# Side-chain changes in a nanobody against a peptidase MA superfamily protein

The target was a peptidase MA superfamily protein from an unclassified Pseudobutyrivibrio, possibly a single domain of it.

Target sequence: MKGIGDKIKHIRDMFDYRDSINITVTSQNEIKNPLPDWVVAFAYDNTIYILDKLLDAPVHYQQEIIIHEFVHLATERYKKNMPLCLYEGVAMYLADQKEKLVDIIEVSKQIDLNNVDYSNPLLYVYSFNITYMLVQKYSLSILVELIKNGCIKKIYNYISK

Starting nanobody, numbered sequentially: QVQLQESGGGLVQAGGSLRLSCAASGGTSSIDAMGWFRQAPGKEREFVAASDLDTGITYYADSVRGRFTISRDNAKNTVYLEMNSLKPEDTAVYYCAATTKFTLRVRNVGRWDFWGQGTQVTVSS

Backbone model:
């Protein structure tokens, strides 16, 4: 798929991710656990699973979703170093999936960050904003190094309180 | 002008393995993806596997996932299809295909611009 190869290579270099990956188009009926209706793709075990409904979307949206799920594969080995909102926020940031910039302190009062999950409607707004702030503060390259060495978890916990 | 040449077909017992090769020549710098289709007698040509040459991401038909592996030799503009655990229903003419504009609609034959002559794979019971 033209237009994403350089981004994929860049993400591989960032996270030292060299595994071969594949894409499988699947139906929601073949998935062990029911997925919310808004889900169009997910990643597991070096595989990106694409639901049929993504195929009808504009190509630029398909590319964003592929990059997003690829980041999840590339960062899986560092997942223990990242709270959920950072895990999703890094994928959104690298996939160029922007959200409205908001006051993260005000949003954080509406979320239990210790127990947040995919059912929370503020998950992605907070995830984008906290990641955007960390990139502005440290740069992307330093944030990636903090993720890889595990130091980001203490920083995130301090900022998110 | 892009030309595709398959090799490696043949007769094999059920449960066996074969490796197909497809070499691309001509104006290959424009190729965005290479892949494999197959056509059994009386059936339409169907997608088997593809490799996005830009990203290295691979695609598989559900019927072959876990049994077939597509791979690439970048230096030779060659893709391979390693077929394991072959079944009689894998019997078909296998075609190499290439496109200059790869999309997620990998199953759509009309999106593939260049085709090889085909190689026969026969799996006996």
């Amino acid at each position: 798929m033209k237009g994403i190869g350089d981004k994929i290579k860049h993400i591989r270099d960032m996270f030292d991710y060299r595994d071969s990956i594949n894409i499988t188009v699947t139906s929601q009926n073949e998935i062990k656990n029911p997925l919310p209706d808004w889900v169009v793709a997910f990643a597991y075990d070096n595989t990106i699973y694409i639901l049929d409904k993504l195929l009808d979307a504009p190509v630029h949206y398909q590319q964003e979703i592929i990059i997003h799920e690829f980041v999840h594969l590339a960062t899986e080995r560092y997942k223990k170093n990242m709270p959920l909102c950072l895990y999703e926020g890094v994928a959104m940031y690298l996939a160029d999936q922007k959200e409205k910039l908001v006051d993260i302190i005000e949003v954080s009062k509406q979320i239990d960050l210790n127990n947040v999950d995919y059912s929370n409607p503020l998950l992605y707004v907070y995830s984008f904003n906290i990641t955007y702030m960390l990139v502005q503060k440290y740069s992307l390259s330093i944030l990636v190094e903090l993720i890889k060495n595990g130091c980001i978890k203490k920083i995130y916990n301090y900022i998110s309180k | 002008q892009v030309q595709l040449q398959e090799s490696g077909g043949g007769l094999v017992q059920a449960g066996g393995s074969l490796r197909l090769s497809c070499a691309a020549s001509g104006g290959t710098s424009s190729i965005d993806a290479m892949g494999w289709f197959r056509q059994a007698p009386g059936k339409e040509r169907e997608f088997v596997a593809a490799s996005d040459l830009d990203t290295g991401i691979t695609y598989y038909a559900d019927s072959v996932r876990g049994r077939f592996t597509i791979s690439r030799d970048n230096a030779k503009n060659t893709v391979y299809l390693e077929m394991n655990s072959l079944k009689p229903e894998d019997t078909a003419v296998y075609y190499c295909a290439a496109t200059t504009k790869f999309t997620l609609r990998v199953r759509n034959v009309g999106r593939w611009d260049f085709w090889g002559q085909g190689t026969q794979v026969t799996v006996s019971s």

All structures and binding effects described here were computed, not measured.

## Round 1: I57L/L104E

The nanobody's I57, in CDR2, lay against target strand residues I21, N22 and I23. Its L104, in CDR3, nestled among target M1, I50, L55, Q62 and I66.

The variant underperformed the starting design in silico. It could not be placed reliably on the target, so its contacts were unknown. A charged glutamate probably suited the largely hydrophobic patch poorly, though the altered branching at 57 may also have mattered.

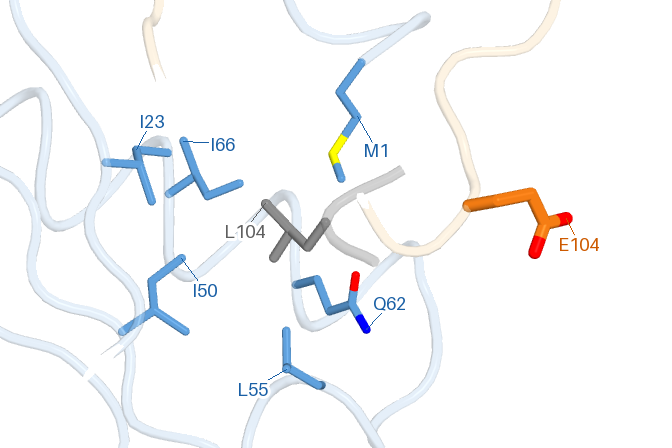
L104E overlaid on the earlier pose near target I50, L55 and I66, with the old side chain gray, the new one orange and target residues blue. Dashes in these pictures mark polar contacts in a single prediction; only those that persist from model to model count as bonds in the text.

## Round 2: Y59D/R105Y

In CDR2, Y59 rested on target I23. In CDR3, R105 formed a salt bridge with target D56, leaned on target L55 and hydrogen-bonded to its backbone.

The calculation disfavored this pair and gave no dependable pose. Tyrosine could not supply arginine's positive charge, and aspartate was presumably a poor neighbor for an isoleucine.

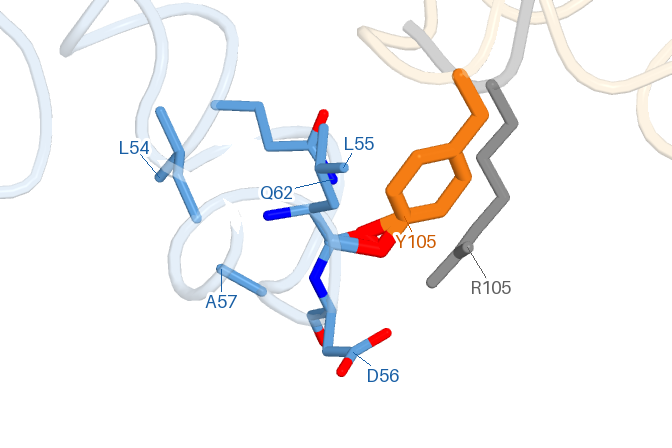
R105Y beside target L54, L55 and D56.

## Round 3: L104P/R105F

Both changes fell in CDR3, where L104 occupied the hydrophobic patch and R105 paired with target D56.

The result was expected to be a weaker binder, and its position was uncertain. Proline has less reach than leucine and restricts the backbone, while phenylalanine cannot form a salt bridge. Either could have loosened the loop's grip.

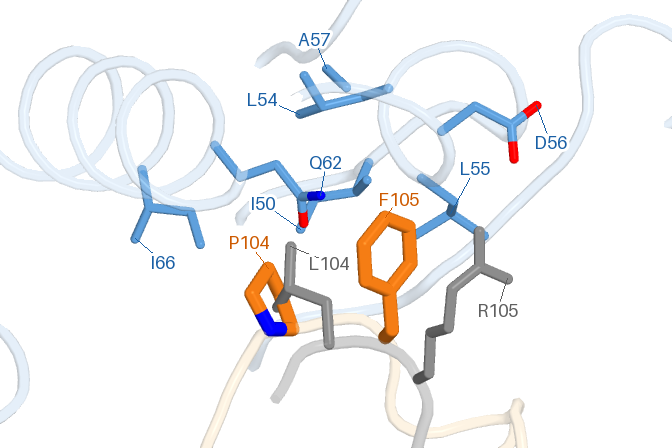
L104P/R105F near target I50, L55, D56 and I66.

## Round 4: I57Y/R107T

I57 covered target I21 through I23, whereas R107, in CDR3, only grazed target V25.

By the score, this variant was inferior. No trustworthy complex emerged. Since R107 made so little contact, a poor fit of tyrosine against the strand seemed the likelier cause.

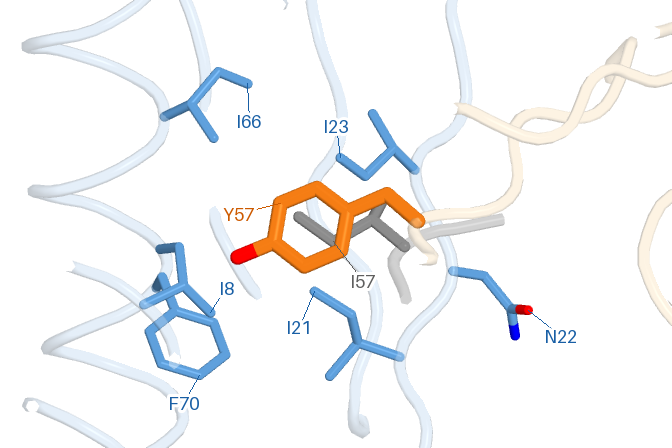
I57Y among target I8, I21, I23 and F70.

## Round 5: D54T/L104V

D54, in CDR2, hydrogen-bonded to the backbone of target G5, and L104 reached target I50, L55 and I66.

Together the changes were predicted to be harmful, and the binding mode was unresolved. Valine kept the hydrophobic character but may have been too short, and threonine may have missed aspartate's hydrogen bond.

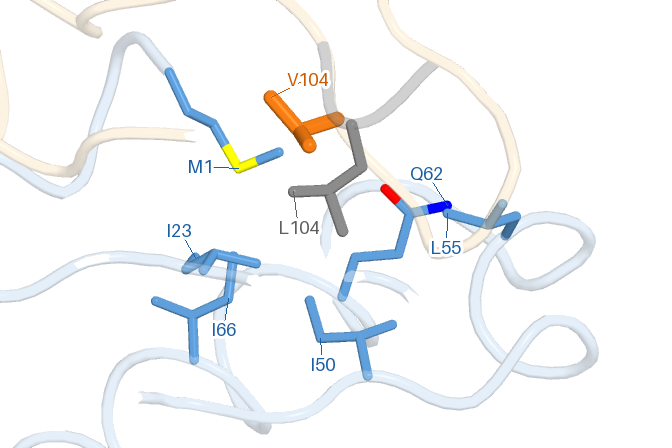
L104V superposed on the earlier pose near target I50, L55 and I66.

## Round 6: T55E/Y59G

These CDR2 positions both touched target isoleucines: T55 met I4, and Y59 met I23.

The variant underperformed in silico, leaving the starting design as the running best. Its pose was unreliable. Glycine removed the ring and added flexibility, while glutamate brought charge to a nonpolar contact, both plausible costs.

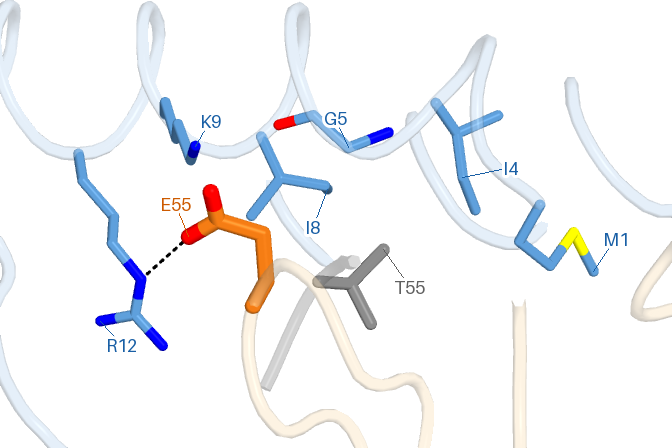
T55E near target I4, I8, K9 and R12.

## Round 7: T58P/T100V/K101T

T58, in CDR2, paired backbone to backbone with target I21 and I23. In CDR3, T100 brushed target K2, and K101 had no lasting contact.

The calculation strongly favored this combination, which became the running best. P58, lacking a backbone NH, lost the bonds to target I21 but kept the one to I23 and rested on N22. Framework residues Y60 and D62 gained backbone bonds to target V25, and D62 also touched target T24. This extended pairing may have helped. Neither V100 nor T101 touched the target steadily, though they could have shaped CDR3, so no single change could be credited.

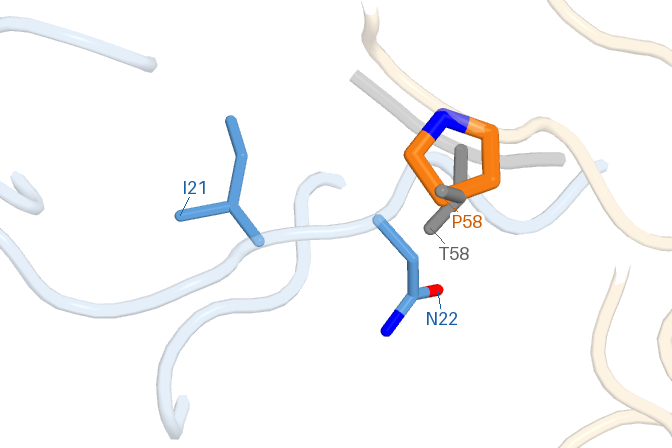
T58P alongside target I21 and N22.

## Round 8: D32Y/F102W/V109P

D32, in CDR1, lay against target K2. In CDR3, F102 touched target M1, while V109 had no stable contact.

This variant was expected to be a much weaker binder than the running best, and it found no convincing pose. Proline might have distorted CDR3, or the larger rings might have crowded the target's N-terminus.

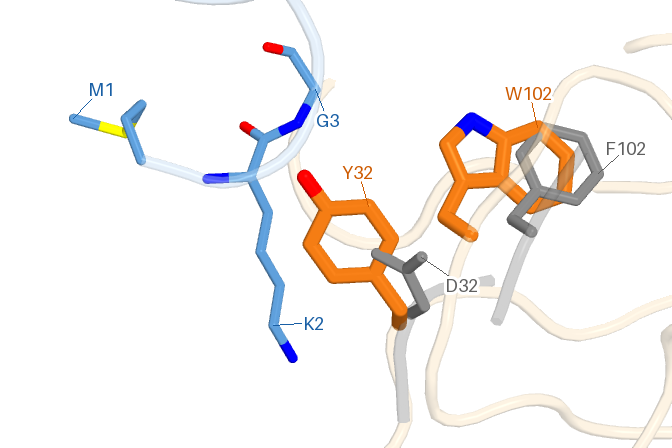
F102W and D32Y near target M1, K2 and G3.

## Round 9: D54M/T55I

In the running best, D54 touched target M1 and K2 and bonded to the G5 backbone. T55 sat against target I4.

The pair proved far inferior by the score, with no credible placement. Methionine could not reproduce the carboxylate's hydrogen bonding, which may have outweighed any extra nonpolar contact from isoleucine.

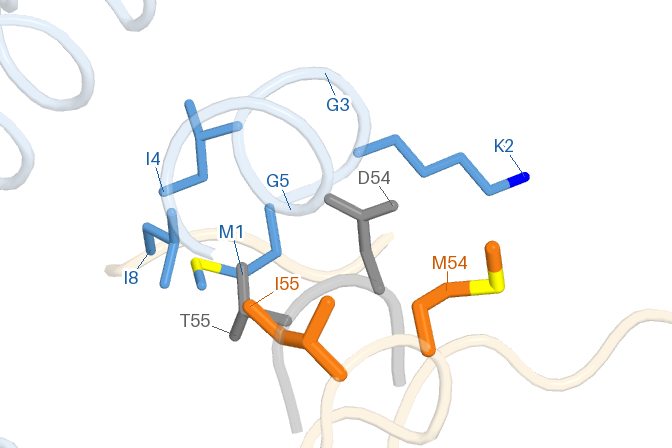
D54M/T55I beside target M1 through G5 and I8.

## Round 10: D52N/D54S/R105N

D52, in CDR2, touched target M1 and bonded to its backbone, and D54 bonded to target G5. R105 now lay against target D56, bonding to its backbone.

These changes were predicted to be very harmful, and the complex was poorly defined. All three replaced charged groups with neutral ones, suggesting that polarity alone was not enough at one or more of these positions.

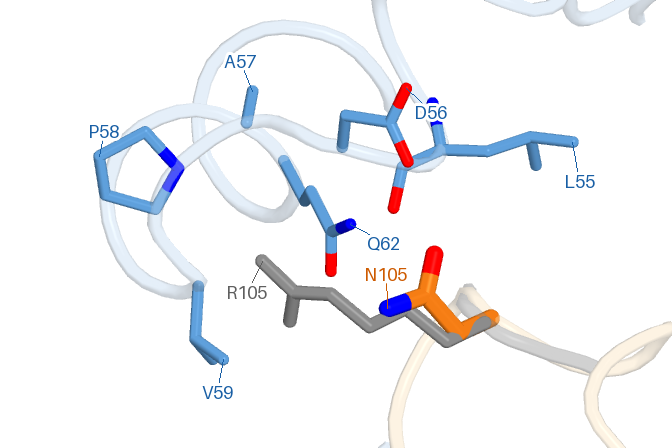
R105N laid onto the earlier pose near target L55, D56 and V59.

## Round 11: D32Y/P58T

D32 still touched target K2. P58, here returned to threonine, rested on target N22 and bonded to the I23 backbone.

The variant outperformed the running best in silico and replaced it. T58 recovered the backbone bonds to target I21, while Y32 lightly touched target K2, G3 and Q63. The pose shifted: D52 and D54 left target M1, and F102 settled against target helix residues V59, Q62 and Q63. Restored strand pairing and the new helix contacts were both plausible reasons. Evidently the gain from round 7 could be kept without proline.

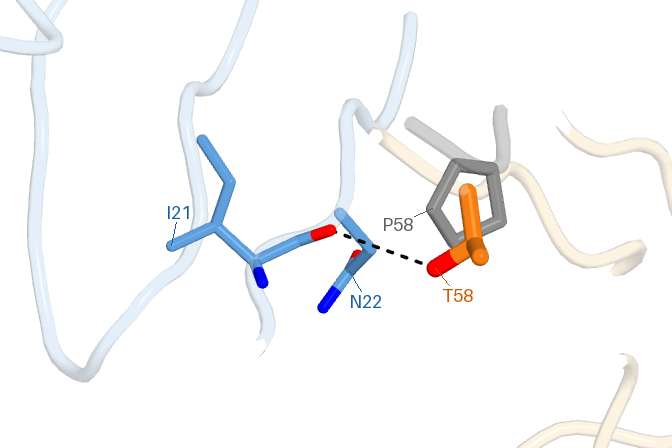
P58T alongside target I21 and N22.

## Round 12: A33T/F102W/R111K

F102 lay on target V59, Q62, Q63 and I66. Neither A33, in CDR1, nor R111, in CDR3, touched the target consistently.

This set was predicted to be helpful and was carried forward. W102 kept the contacts with target V59, Q62 and Q63 but not I66, and Y32 settled onto target K2. T33 and K111 made no steady contact. Meanwhile, D54 lost a bond to the target I4 backbone, and L104 lost touch with target I23. The broader indole may have covered the helix better, but the contacts did not clearly explain the gain.

With D32Y and F102W now both accepted, the loss in round 8 probably reflected V109P or the earlier pose.

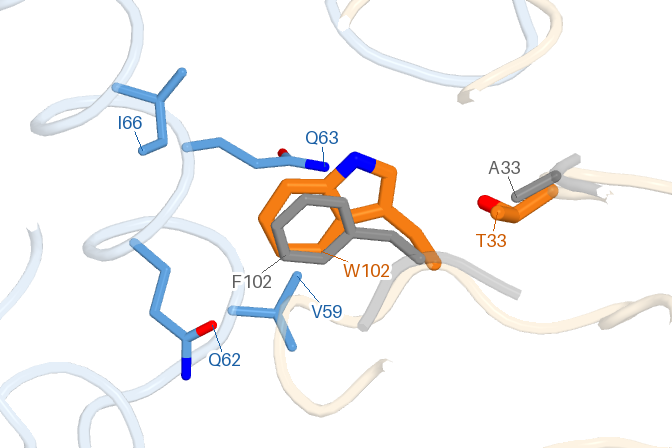
F102W and A33T, shown with target V59, Q62, Q63 and I66.

## Round 13: I57Q/Y59W/R107I

I57 and Y59 flanked the backbone pairing at 58, both touching target I23. R107 skimmed target V25.

The calculation heavily disfavored the variant and could not settle its position. Polar glutamine may have weakened the packing against the strand, and tryptophan may have been too bulky.

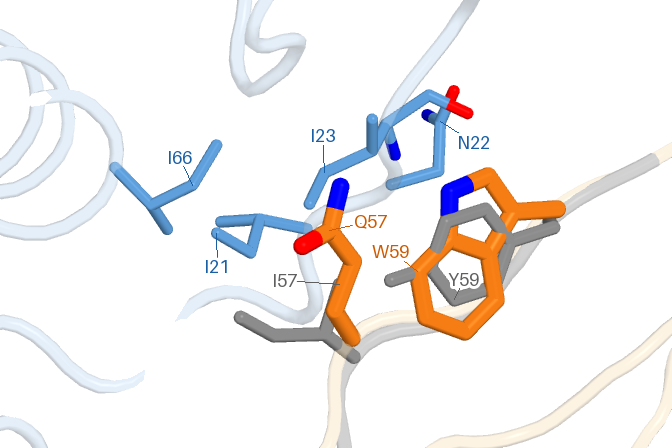
I57Q/Y59W overlaid on the earlier pose near target I21, N22 and I23.

## Round 14: I31F/T55L/I57P

I31, in CDR1, had no persistent contact. T55 touched target I4 and I8, and I57 lay along target I21 through I23.

The design was expected to be a far weaker binder. F31 made no steady contact, L55 on the nanobody moved to target R12, touching it and bonding through its own backbone, and P57 met target I8, I21 and I23. Y32 and W102 gained contact with target G3. However, D54 lost its bond to target G5 and sat near the like-charged target D6. A displaced CDR2 tip was the likely cost.

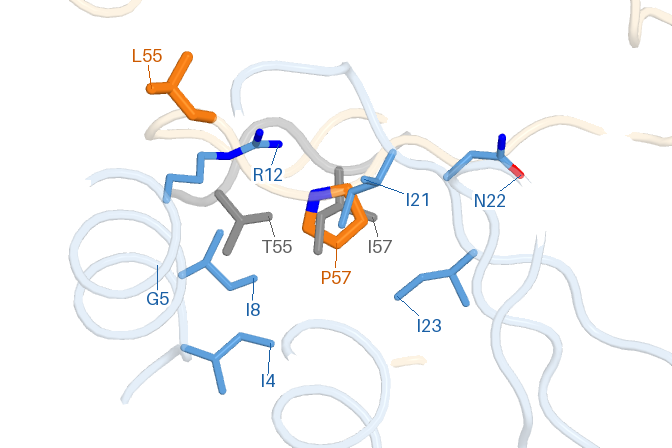
I57P/T55L near target I8, R12, I21 and I23.

## Round 15: S29T/T58D/Y59T

S29, in CDR1, had no regular contact. T58 paired with target I21 and I23, and Y59 rested on target I23.

This variant was inferior by the score and was set aside. T29 made no steady contact. D58 kept the backbone pairing but lost an additional bond to target I21, T59 only grazed target I23, and framework R65 lost a hydrogen bond to target N22. Backbone pairing apparently needed support from the side chains around it.

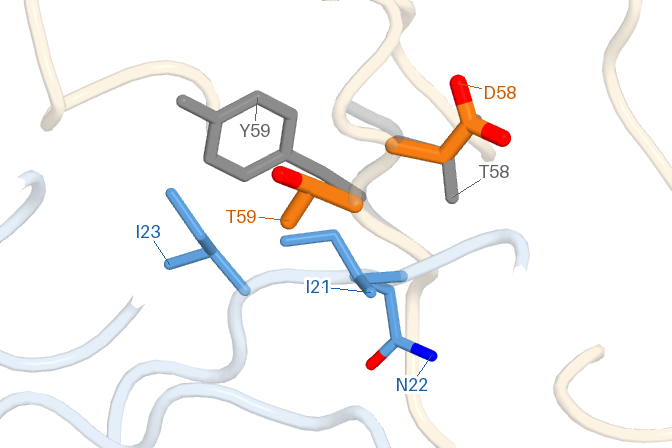
T58D/Y59T along target I21, N22 and I23.

## The final design

The best design came from round 12 and carried D32Y/A33T/T100V/K101T/F102W/R111K. It far outperformed the start in silico, with a confidently predicted interface.

Final sequence: QVQLQESGGGLVQAGGSLRLSCAASGGTSSIYTMGWFRQAPGKEREFVAASDLDTGITYYADSVRGRFTISRDNAKNTVYLEMNSLKPEDTAVYYCAATVTWTLRVRNVGKWDFWGQGTQVTVSS

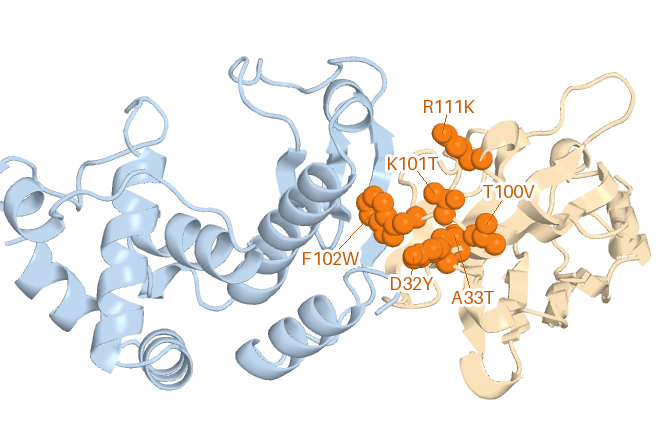
The final complex, with the target pale blue, the nanobody pale orange and side chains that differ from the start as orange spheres.

## What the predictions favored

Since changes always came in groups, these preferences were inferences.

Along target I21 through I23, the predictions favored backbone pairing through nanobody T58, flanked by a branched hydrophobe, I57, and an aromatic, Y59. Framework R65 added hydrogen bonds to target N22 and T24. Near the target's N-terminus, they favored D54 as an acceptor for the G5 backbone, a compact T55 against I4 and I8, and Y32 beside K2.

On the target's helices, they favored a large ring at nanobody 102 over V59, Q62 and Q63, leucine at 104 among I50, L55 and I66, and arginine at 105 opposite D56.

Every variant that replaced nanobody D54, T55, I57, Y59, L104 or R105 was disfavored. The predictions argued above all against putting charge on hydrophobic contacts, shortening the side chains that filled them, and neutralizing D54 or R105.